Engineer: A lone tryptophan sits among the phenylalanines and charged side chains of this site on bacterial holo-[acyl-carrier-protein] synthase.

The target sequence is: MIRGIGIDIIEVARIEANIHKYGQKFLDKVFTEEEQKYCQSFRQSSKNFAGRFAAKEAVVKALGTGLTGGLSWTDLAILNNEQGKPYLALTDTFKKHFKNPLIHISISHCQEYATATAIWEE

The starting minibinder, 65 residues long, is: SARRMMRKVERKVEAIKAKSERRGAPPPEAELQAMEAEAHAGARAYPGESGRLSLLLAVLYILRN

The predicted pose of the binder on its target:
């Protein structure tokens, strides 16, 4: 049973501008250390960061409540398996708050935009 | 309009940042909470802008201790 769906789109340039202006402080507020390490392994890291931000926003929209109860953006992580496929990882705090949600994500980007969808199931 | 709302929010965020920088102190918590409320209202009115509004709030939270 589908309980929620979310979609987001964001300009890559907007993410890039924040990274340039605020550097590590911005990265630490939005992305886990593991996400930063992975994204920064690519020459065009801003696209990868934008995709993860869009995915996190899509997940939050699918849940419908925003980040409440002391949750932060780093309680969600978009990680990659050995084939490079993105998947959603959640902290124990996040899982407890939403009762172990089953959420599927998909991410796409082009030169100018990143977009993601999230489907929340039982 | 969404563009008018976004320009308004962006100007307020930049004003808060500039004042914080001039004073060498973080913005008052009440000011941050007011911006949170405005950004959430903007996202409800114009859902397509929610990602941009979330980014602006993330920037403001860098200024919070």
């Amino acid at each position: 049973m589908i309980r929620g769906i979310g979609i987001d789109i964001i300009e890559v340039a907007r993410i890039e501008a924040n990274i340039h202006k605020y550097g590590q402080k911005f990265l630490d507020k939005v992305f886990t250390e593991e996400e930063q390490k992975y994204c920064q392994s690519f020459r065009q890291s801003s696209k990868n960061f934008a995709g993860r931000f869009a995915a996190k926003e899509a997940v939050v929209k699918a849940l419908g409540t925003g980040l409440t109860g002391g949750l932060s953006w780093t309680d969600l992580a978009i990680l990659n398996n050995e084939q490079g496929k993105p998947y959603l990882a959640l902290t124990d705090t996040f899982k407890k708050h939403f009762k172990n949600p089953l959420i599927h994500i998909s991410i796409s980007h082009c030169q100018e935009y990143a977009t993601a969808t999230a489907i929340w199931e039982e | 309009s969404a563009r008018r709302m976004m320009r308004k929010v962006e100007r307020k965020v930049e004003a808060i940042k500039a004042k914080s920088e001039r004073r060498g102190a973080p913005p008052p918590e009440a000011e941050l909470q007011a911006m949170e409320a405005e950004a959430h209202a903007g996202a409800r009115a114009y859902p397509g802008e929610s990602g941009r509004l979330s980014l602006l709030l993330a920037v403001l939270y860098i200024l919070r201790n």

What holds them together?

Analyst: Every structure and binding outcome here is a computed prediction, and none is measured in an assay. The binder's third helix lays Leu55, Val59 and Ile62 against a patch that includes target Ile10, Tyr22 and Phe26. Its first helix adds salt bridges to target Arg14 and Lys21.

Engineer: Is binding better after changing binder Lys17 to Val, or not?

Analyst: Better, the prediction says. Lys17, on the first helix, packs against target Tyr22 and hydrogen-bonds to it, but lies near the equally positive target Lys21. Valine only grazes Tyr22, so relief from repulsion probably outweighs the lost contacts. Binder Ile62 also gains contact with target Lys29. This variant becomes the current lead.

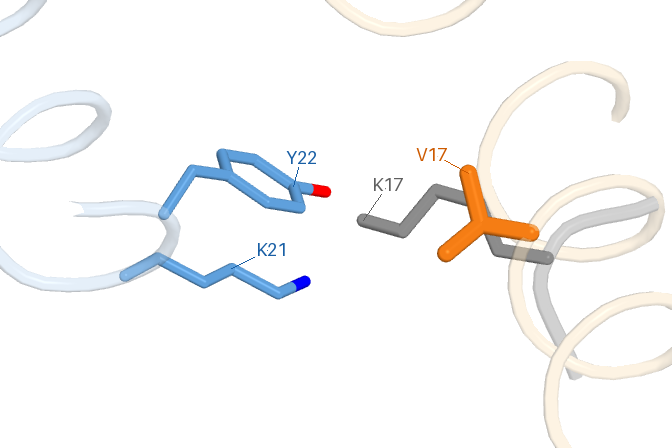
Binder Lys17 to Val, with the old side chain gray, the new one orange, and target Lys21 and Tyr22 blue. Only one of the repeated predictions is pictured each time, with dashes for its possible hydrogen bonds; the text goes by what most predictions agree on, which may be fewer bonds.

Engineer: Do Leu55 to Ala and Tyr61 to Val give the target a stronger partner than the current lead?

Analyst: No, a far weaker one is predicted, with no reliable placement. In the lead, Leu55 nestles among target Ile10, Arg14, Ile15, Phe26 and Phe53, while Tyr61 has a backbone hydrogen bond with target Lys29. Alanine would leave that pocket underfilled, though either substitution could be responsible.

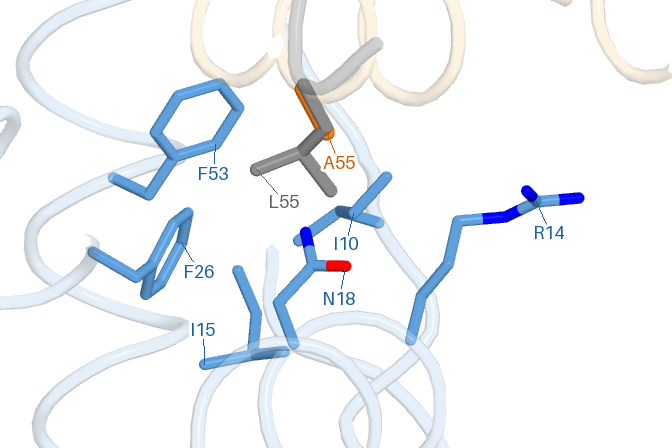
Binder Leu55 to Ala, overlaid on the earlier design's pose, among target Ile10, Ile15, Phe26 and Phe53.

Engineer: Is Ser50 to Tyr with Leu55 to Ile an upgrade?

Analyst: No, a large predicted downgrade, and the binder's position becomes uncertain. Tyrosine puts a bulky ring where the third helix's Ser50 hydrogen-bonds to target Lys61, and isoleucine branches earlier than the leucine in the pocket. Either might spoil the fit.

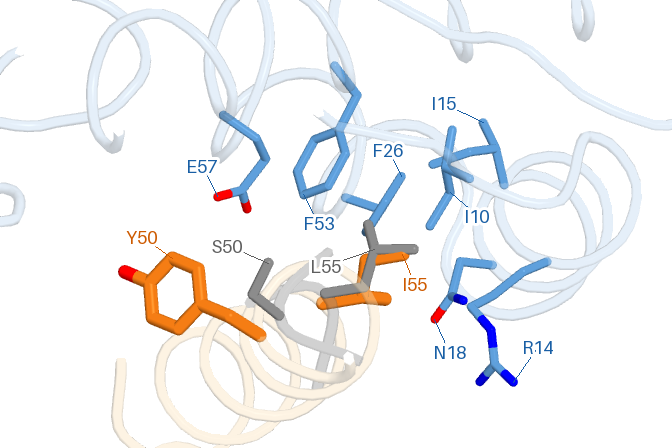
Binder Ser50 to Tyr and Leu55 to Ile, with target Ile10, Phe26, Phe53 and Glu57.

Engineer: Is the interaction likely to be reinforced by Arg52 to Val?

Analyst: Yes, reinforced in the model. Arg52, on the third helix, forms a salt bridge with target Glu11 but sits close to target Arg14. Valine rests against Arg14 without a competing charge, which may help. Elsewhere, binder Glu21 pairs with target Lys21 and binder Gly51 gains a backbone hydrogen bond to target Glu57, while binder Ser50 and Ile62 lose hold of target Lys61 and Lys29, respectively. Val52 joins Val17 in the current lead.

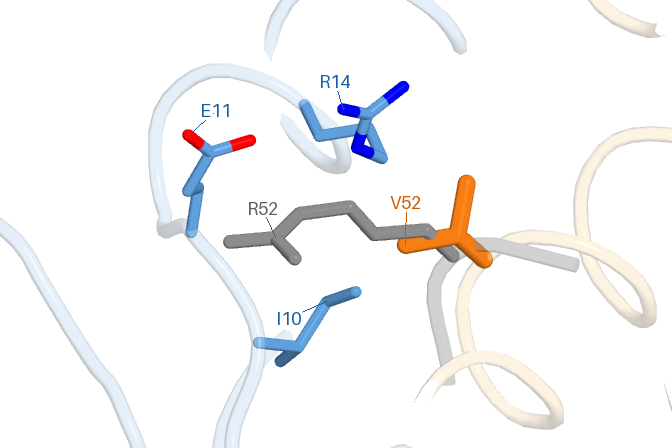
Binder Arg52 to Val beside target Ile10, Glu11 and Arg14.

Engineer: Is binding better after Val59 to Ala?

Analyst: No, it's predicted to be far worse, with no dependable bound arrangement. Val59 leans from the third helix onto target Tyr22, and alanine is probably too short to keep that contact.

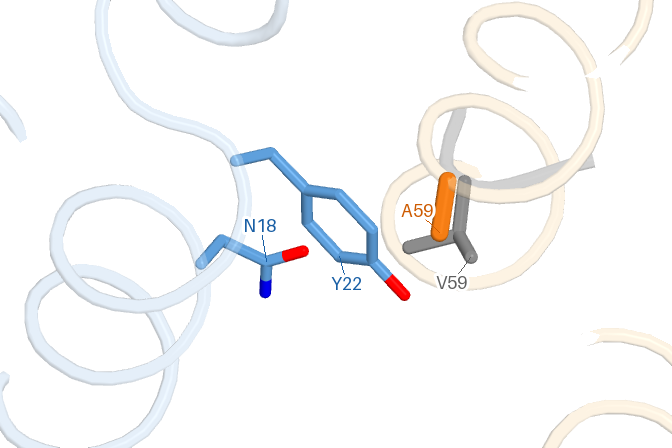
Binder Val59 to Ala beside target Asn18 and Tyr22.

Engineer: Does Ser50 to Arg make a stronger partner?

Analyst: No, a far weaker one in the prediction, which cannot place it with confidence. In the current lead, Ser50 hydrogen-bonds to target Glu57. Arginine could complement that acid, but its bulk, or the positive target Lys61 nearby, may count for more.

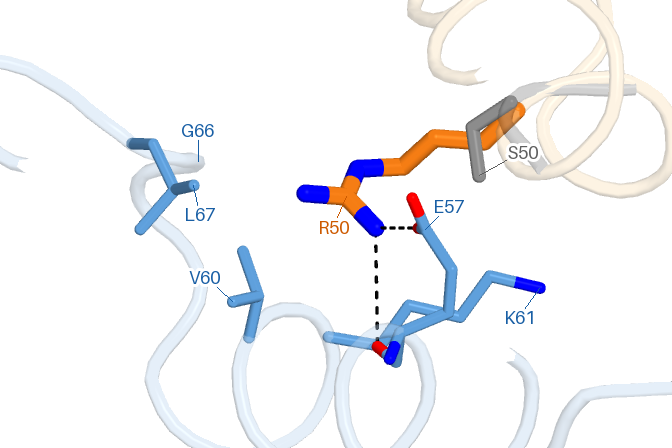
Binder Ser50 to Arg near target Glu57, Val60, Lys61 and Leu67.

Engineer: Is Leu55 to Asp an upgrade?

Analyst: No, a steep computed downgrade, leaving no convincing complex. This variant isolates position 55. Replacing leucine with a carboxylate among the target's isoleucines and phenylalanines presumably sacrifices hydrophobic packing and adds the cost of stripping water from a charge.

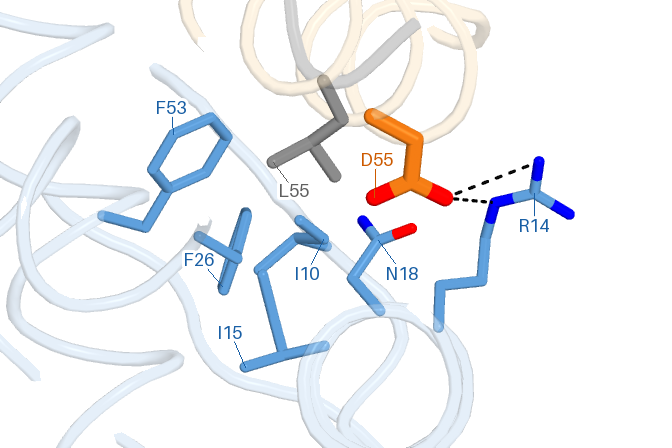
Binder Leu55 to Asp among target Ile10, Arg14, Ile15, Phe26 and Phe53.

Engineer: Is Val59 to Leu likely to reinforce the interaction?

Analyst: No, it's expected to undermine it severely, and the docking is uncertain. Leucine is hydrophobic too, but longer. Since alanine also fares badly, the contact with target Tyr22 seems to depend on valine's size and shape.

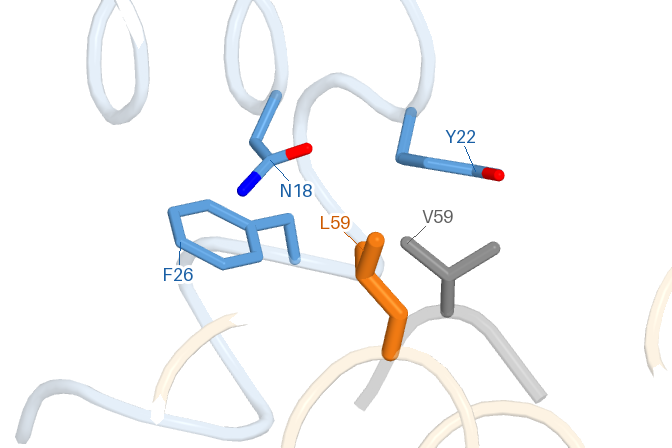
Binder Val59 to Leu near target Asn18, Tyr22 and Phe26.

Engineer: Is binding better after Val52 to Ala, or not?

Analyst: It's far worse as modelled, with no trustworthy placement. Valine and arginine both offer enough carbon surface to lie against target Arg14, and alanine may not. Being uncharged is apparently insufficient here.

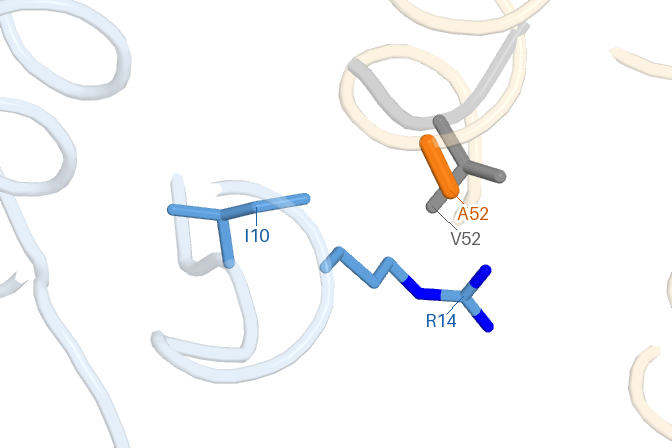
Binder Val52 to Ala beside target Ile10 and Arg14.

Engineer: Does the target get a stronger partner with Val59 to Arg?

Analyst: No, a much weaker one is predicted, and its position is unresolved. The compact nonpolar contact with target Tyr22 gives way to a long, positive side chain, probably a poor match for a surface already rich in lysines.

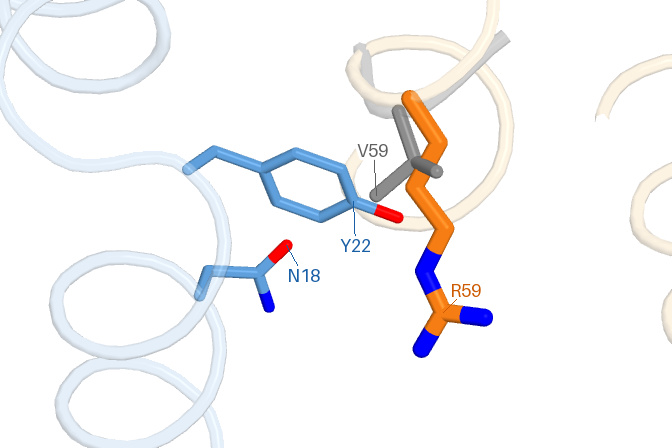
Binder Val59 to Arg beside target Asn18 and Tyr22.

Engineer: Is Val59 to Met an upgrade?

Analyst: No, a large predicted downgrade, again without a clear binding mode. Methionine is neutral and flexible, yet cannot stand in for valine against target Tyr22. That supports shape as the constraint.

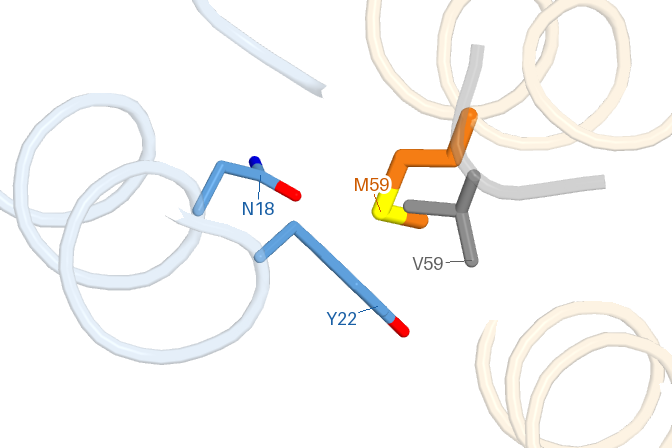
Binder Val59 to Met beside target Asn18 and Tyr22.

Engineer: Is the interaction likely to be reinforced by Ala58 to Ile?

Analyst: Yes, the prediction has it reinforced. Ala58, on the third helix, only brushes target Phe26, Lys29 and Val30. Isoleucine presses against them and reaches the site's tryptophan, Trp73, apparently filling spare hydrophobic space. The current lead now carries Val17, Val52 and Ile58.

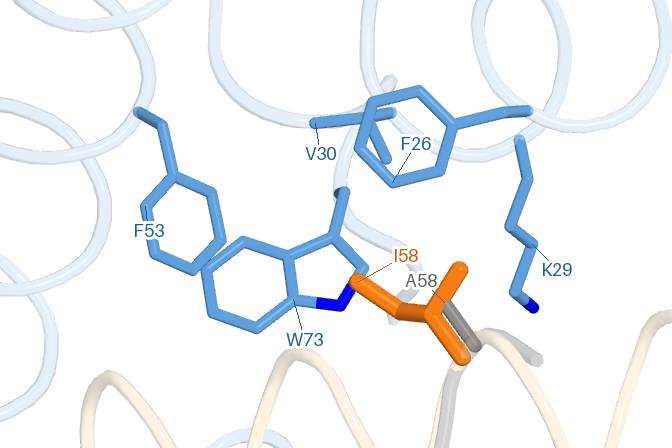
Binder Ala58 to Ile among target Phe26, Lys29, Val30 and Trp73.

Engineer: Is binding better after Val52 to Arg together with Tyr61 to Ala?

Analyst: Better, yes, as computed. Arg52 restores the salt bridge to target Glu11, along with the like charge beside target Arg14. Ala61 gives up most of tyrosine's contact with target Lys29, which now meets binder Ile62 instead of Ile58. Valine beat arginine in an earlier background, so Ala61 or the changed surroundings may matter, but neither substitution can be credited alone. Both enter the current lead.

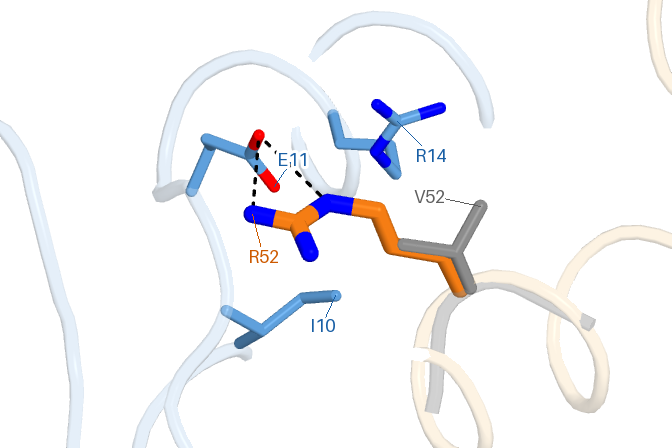
Binder Val52 to Arg beside target Ile10, Glu11 and Arg14.

Engineer: Does Ile58 to Val make a stronger partner?

Analyst: No, a roughly equivalent one is predicted. Valine keeps target Phe26 and Val30 and trades Trp73 for Lys29, so either branched side chain seems adequate. Ile58 stays.

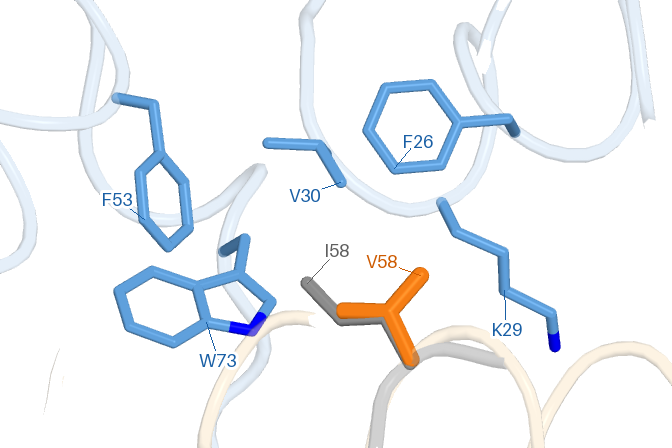
Binder Ile58 to Val among target Phe26, Lys29, Val30 and Trp73.

Engineer: Is Pro47 to Glu with Val59 to Leu an upgrade?

Analyst: No, a large downgrade in the model. Position 47, early in the third helix, skims target Lys61 either way, and position 59 still meets target Tyr22, so the contacts don't explain it. Leu59 is the suspect, given its earlier result alone.

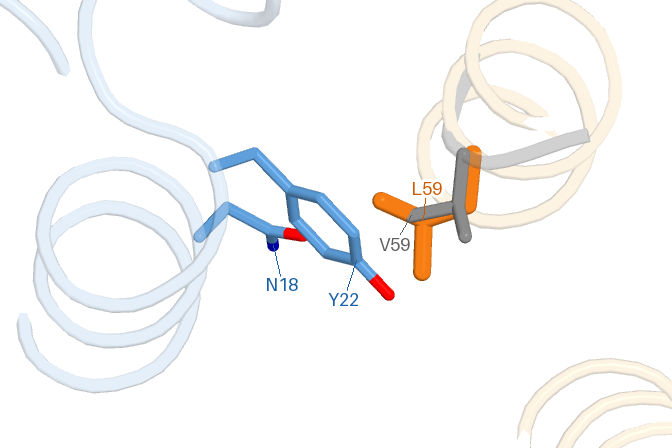
Binder Val59 to Leu beside target Asn18 and Tyr22.

Engineer: Is Ala61 to Ser likely to reinforce the interaction?

Analyst: No, it's expected to leave it about as is. Serine turns a glancing contact with target Lys29 into a hydrogen bond, which may merely replace bonds to water. The current lead keeps Ala61.

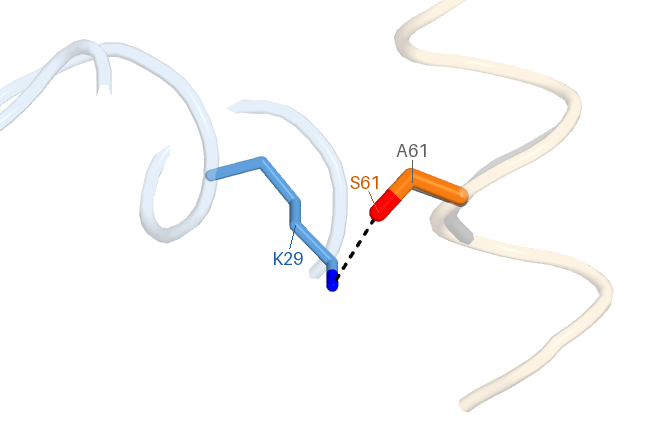
Binder Ala61 to Ser beside target Lys29.

Engineer: Is binding better after Gly51 to Lys, or not?

Analyst: It's predicted to be far worse. Gly51 sits lightly against target Asp8, Ile10, Phe53 and Glu57. Lysine packs against target Asp8, Ile9, Ile10 and Glu57 and hydrogen-bonds to the Ile9 backbone, while binder Ala61 settles onto target Lys29. However, binder Ser50 loses its hydrogen bonds to target Glu57 and Lys61, and binder Arg52 its bridge to target Glu11. The added bulk probably displaces these neighbours.

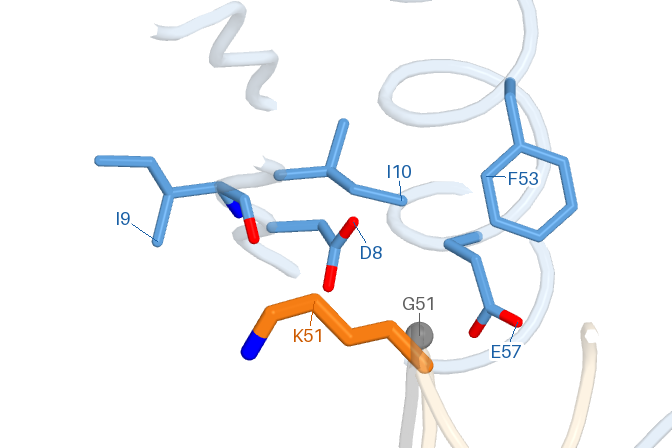
Binder Gly51 to Lys among target Asp8, Ile9, Ile10, Phe53 and Glu57.

Engineer: Does Ser54 to Arg give the target a stronger partner?

Analyst: No, about an equal one by prediction. Ser54, on the third helix, hydrogen-bonds to target Glu57 and touches Trp73. Arginine makes a salt bridge with Glu57 and lies against target Phe53 and Trp73, but binder Ile58 loses that tryptophan. Gains and losses may cancel, and Ser54 stays.

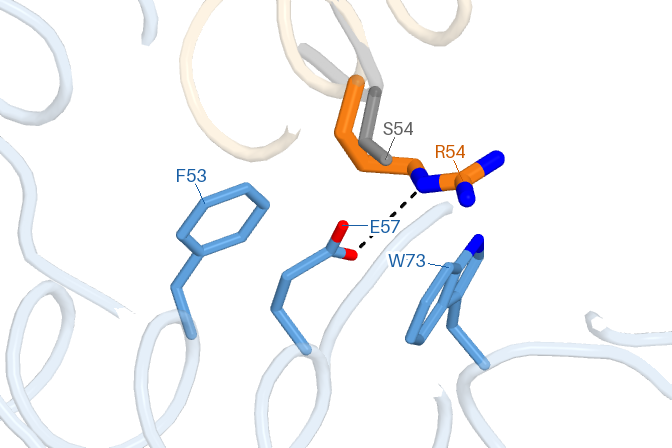
Binder Ser54 to Arg near target Phe53, Glu57 and Trp73.

Engineer: Is Glu10 to Leu with Leu55 to Trp an upgrade?

Analyst: No, a large predicted downgrade. Leu10, on the first helix, gives up the salt bridge to target Arg14 and finds no lasting contact. Trp55 keeps the pocket contacts and adds target Asn18. Binder Glu21, Ile58 and Ala61 gain contacts too, but binder Arg52 loses its bridge to target Glu11 and its packing against Arg14. Crowding by tryptophan, the missing glutamate or both could be responsible.

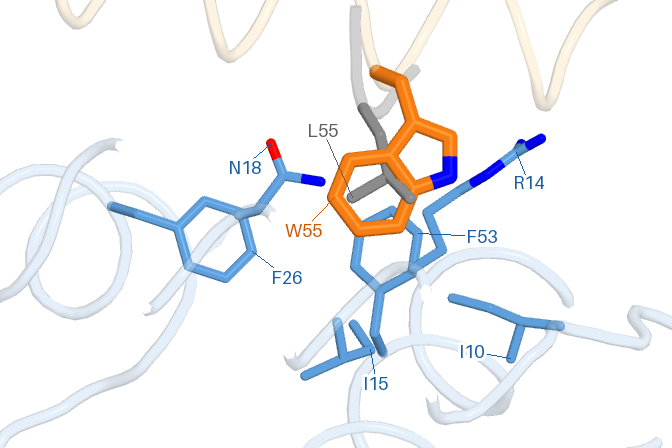
Binder Leu55 to Trp among target Ile10, Arg14, Asn18, Phe26 and Phe53.

Engineer: Which design comes out best overall?

Analyst: The one carrying Lys17 to Val, Ala58 to Ile and Tyr61 to Ala, with Arg52 as at the start. It is predicted to bind far better than the starting design, with a confidently modelled interface.

Its sequence is: SARRMMRKVERKVEAIVAKSERRGAPPPEAELQAMEAEAHAGARAYPGESGRLSLLLIVLAILRN

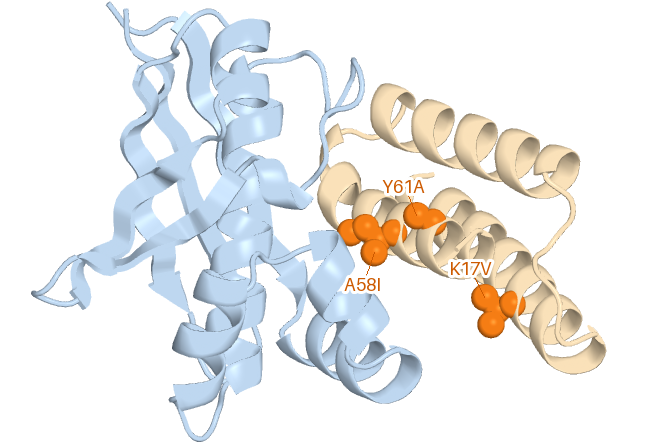
The final complex, with the target pale blue, the binder pale orange, and binder Val17, Ile58 and Ala61 as orange spheres.

Engineer: What does this target want from a binder?

Analyst: The predictions favor a closely fitted hydrophobic face on the third helix. That means leucine at 55 among target Ile10, Ile15, Phe26 and Phe53, isoleucine or valine at 58 against target Phe26 and Val30, and valine at 59 on target Tyr22. Binder Ile62 extends this face, though no variant tests it.

Around that core, they favor serine at 50 for target Glu57 and Lys61, glycine at 51, and arginine or valine at 52 against target Arg14. Position 54 accepts serine or arginine, and 61 alanine or serine. On the first helix, Glu10 and Glu21 pair with target Arg14 and Lys21, and neutral valine is preferred to lysine at 17.

The predictions argue against aspartate at 55, alanine at 52, long side chains at 50 or 51, and shrinking or lengthening Val59. They also give little reason to add contacts that displace existing ones.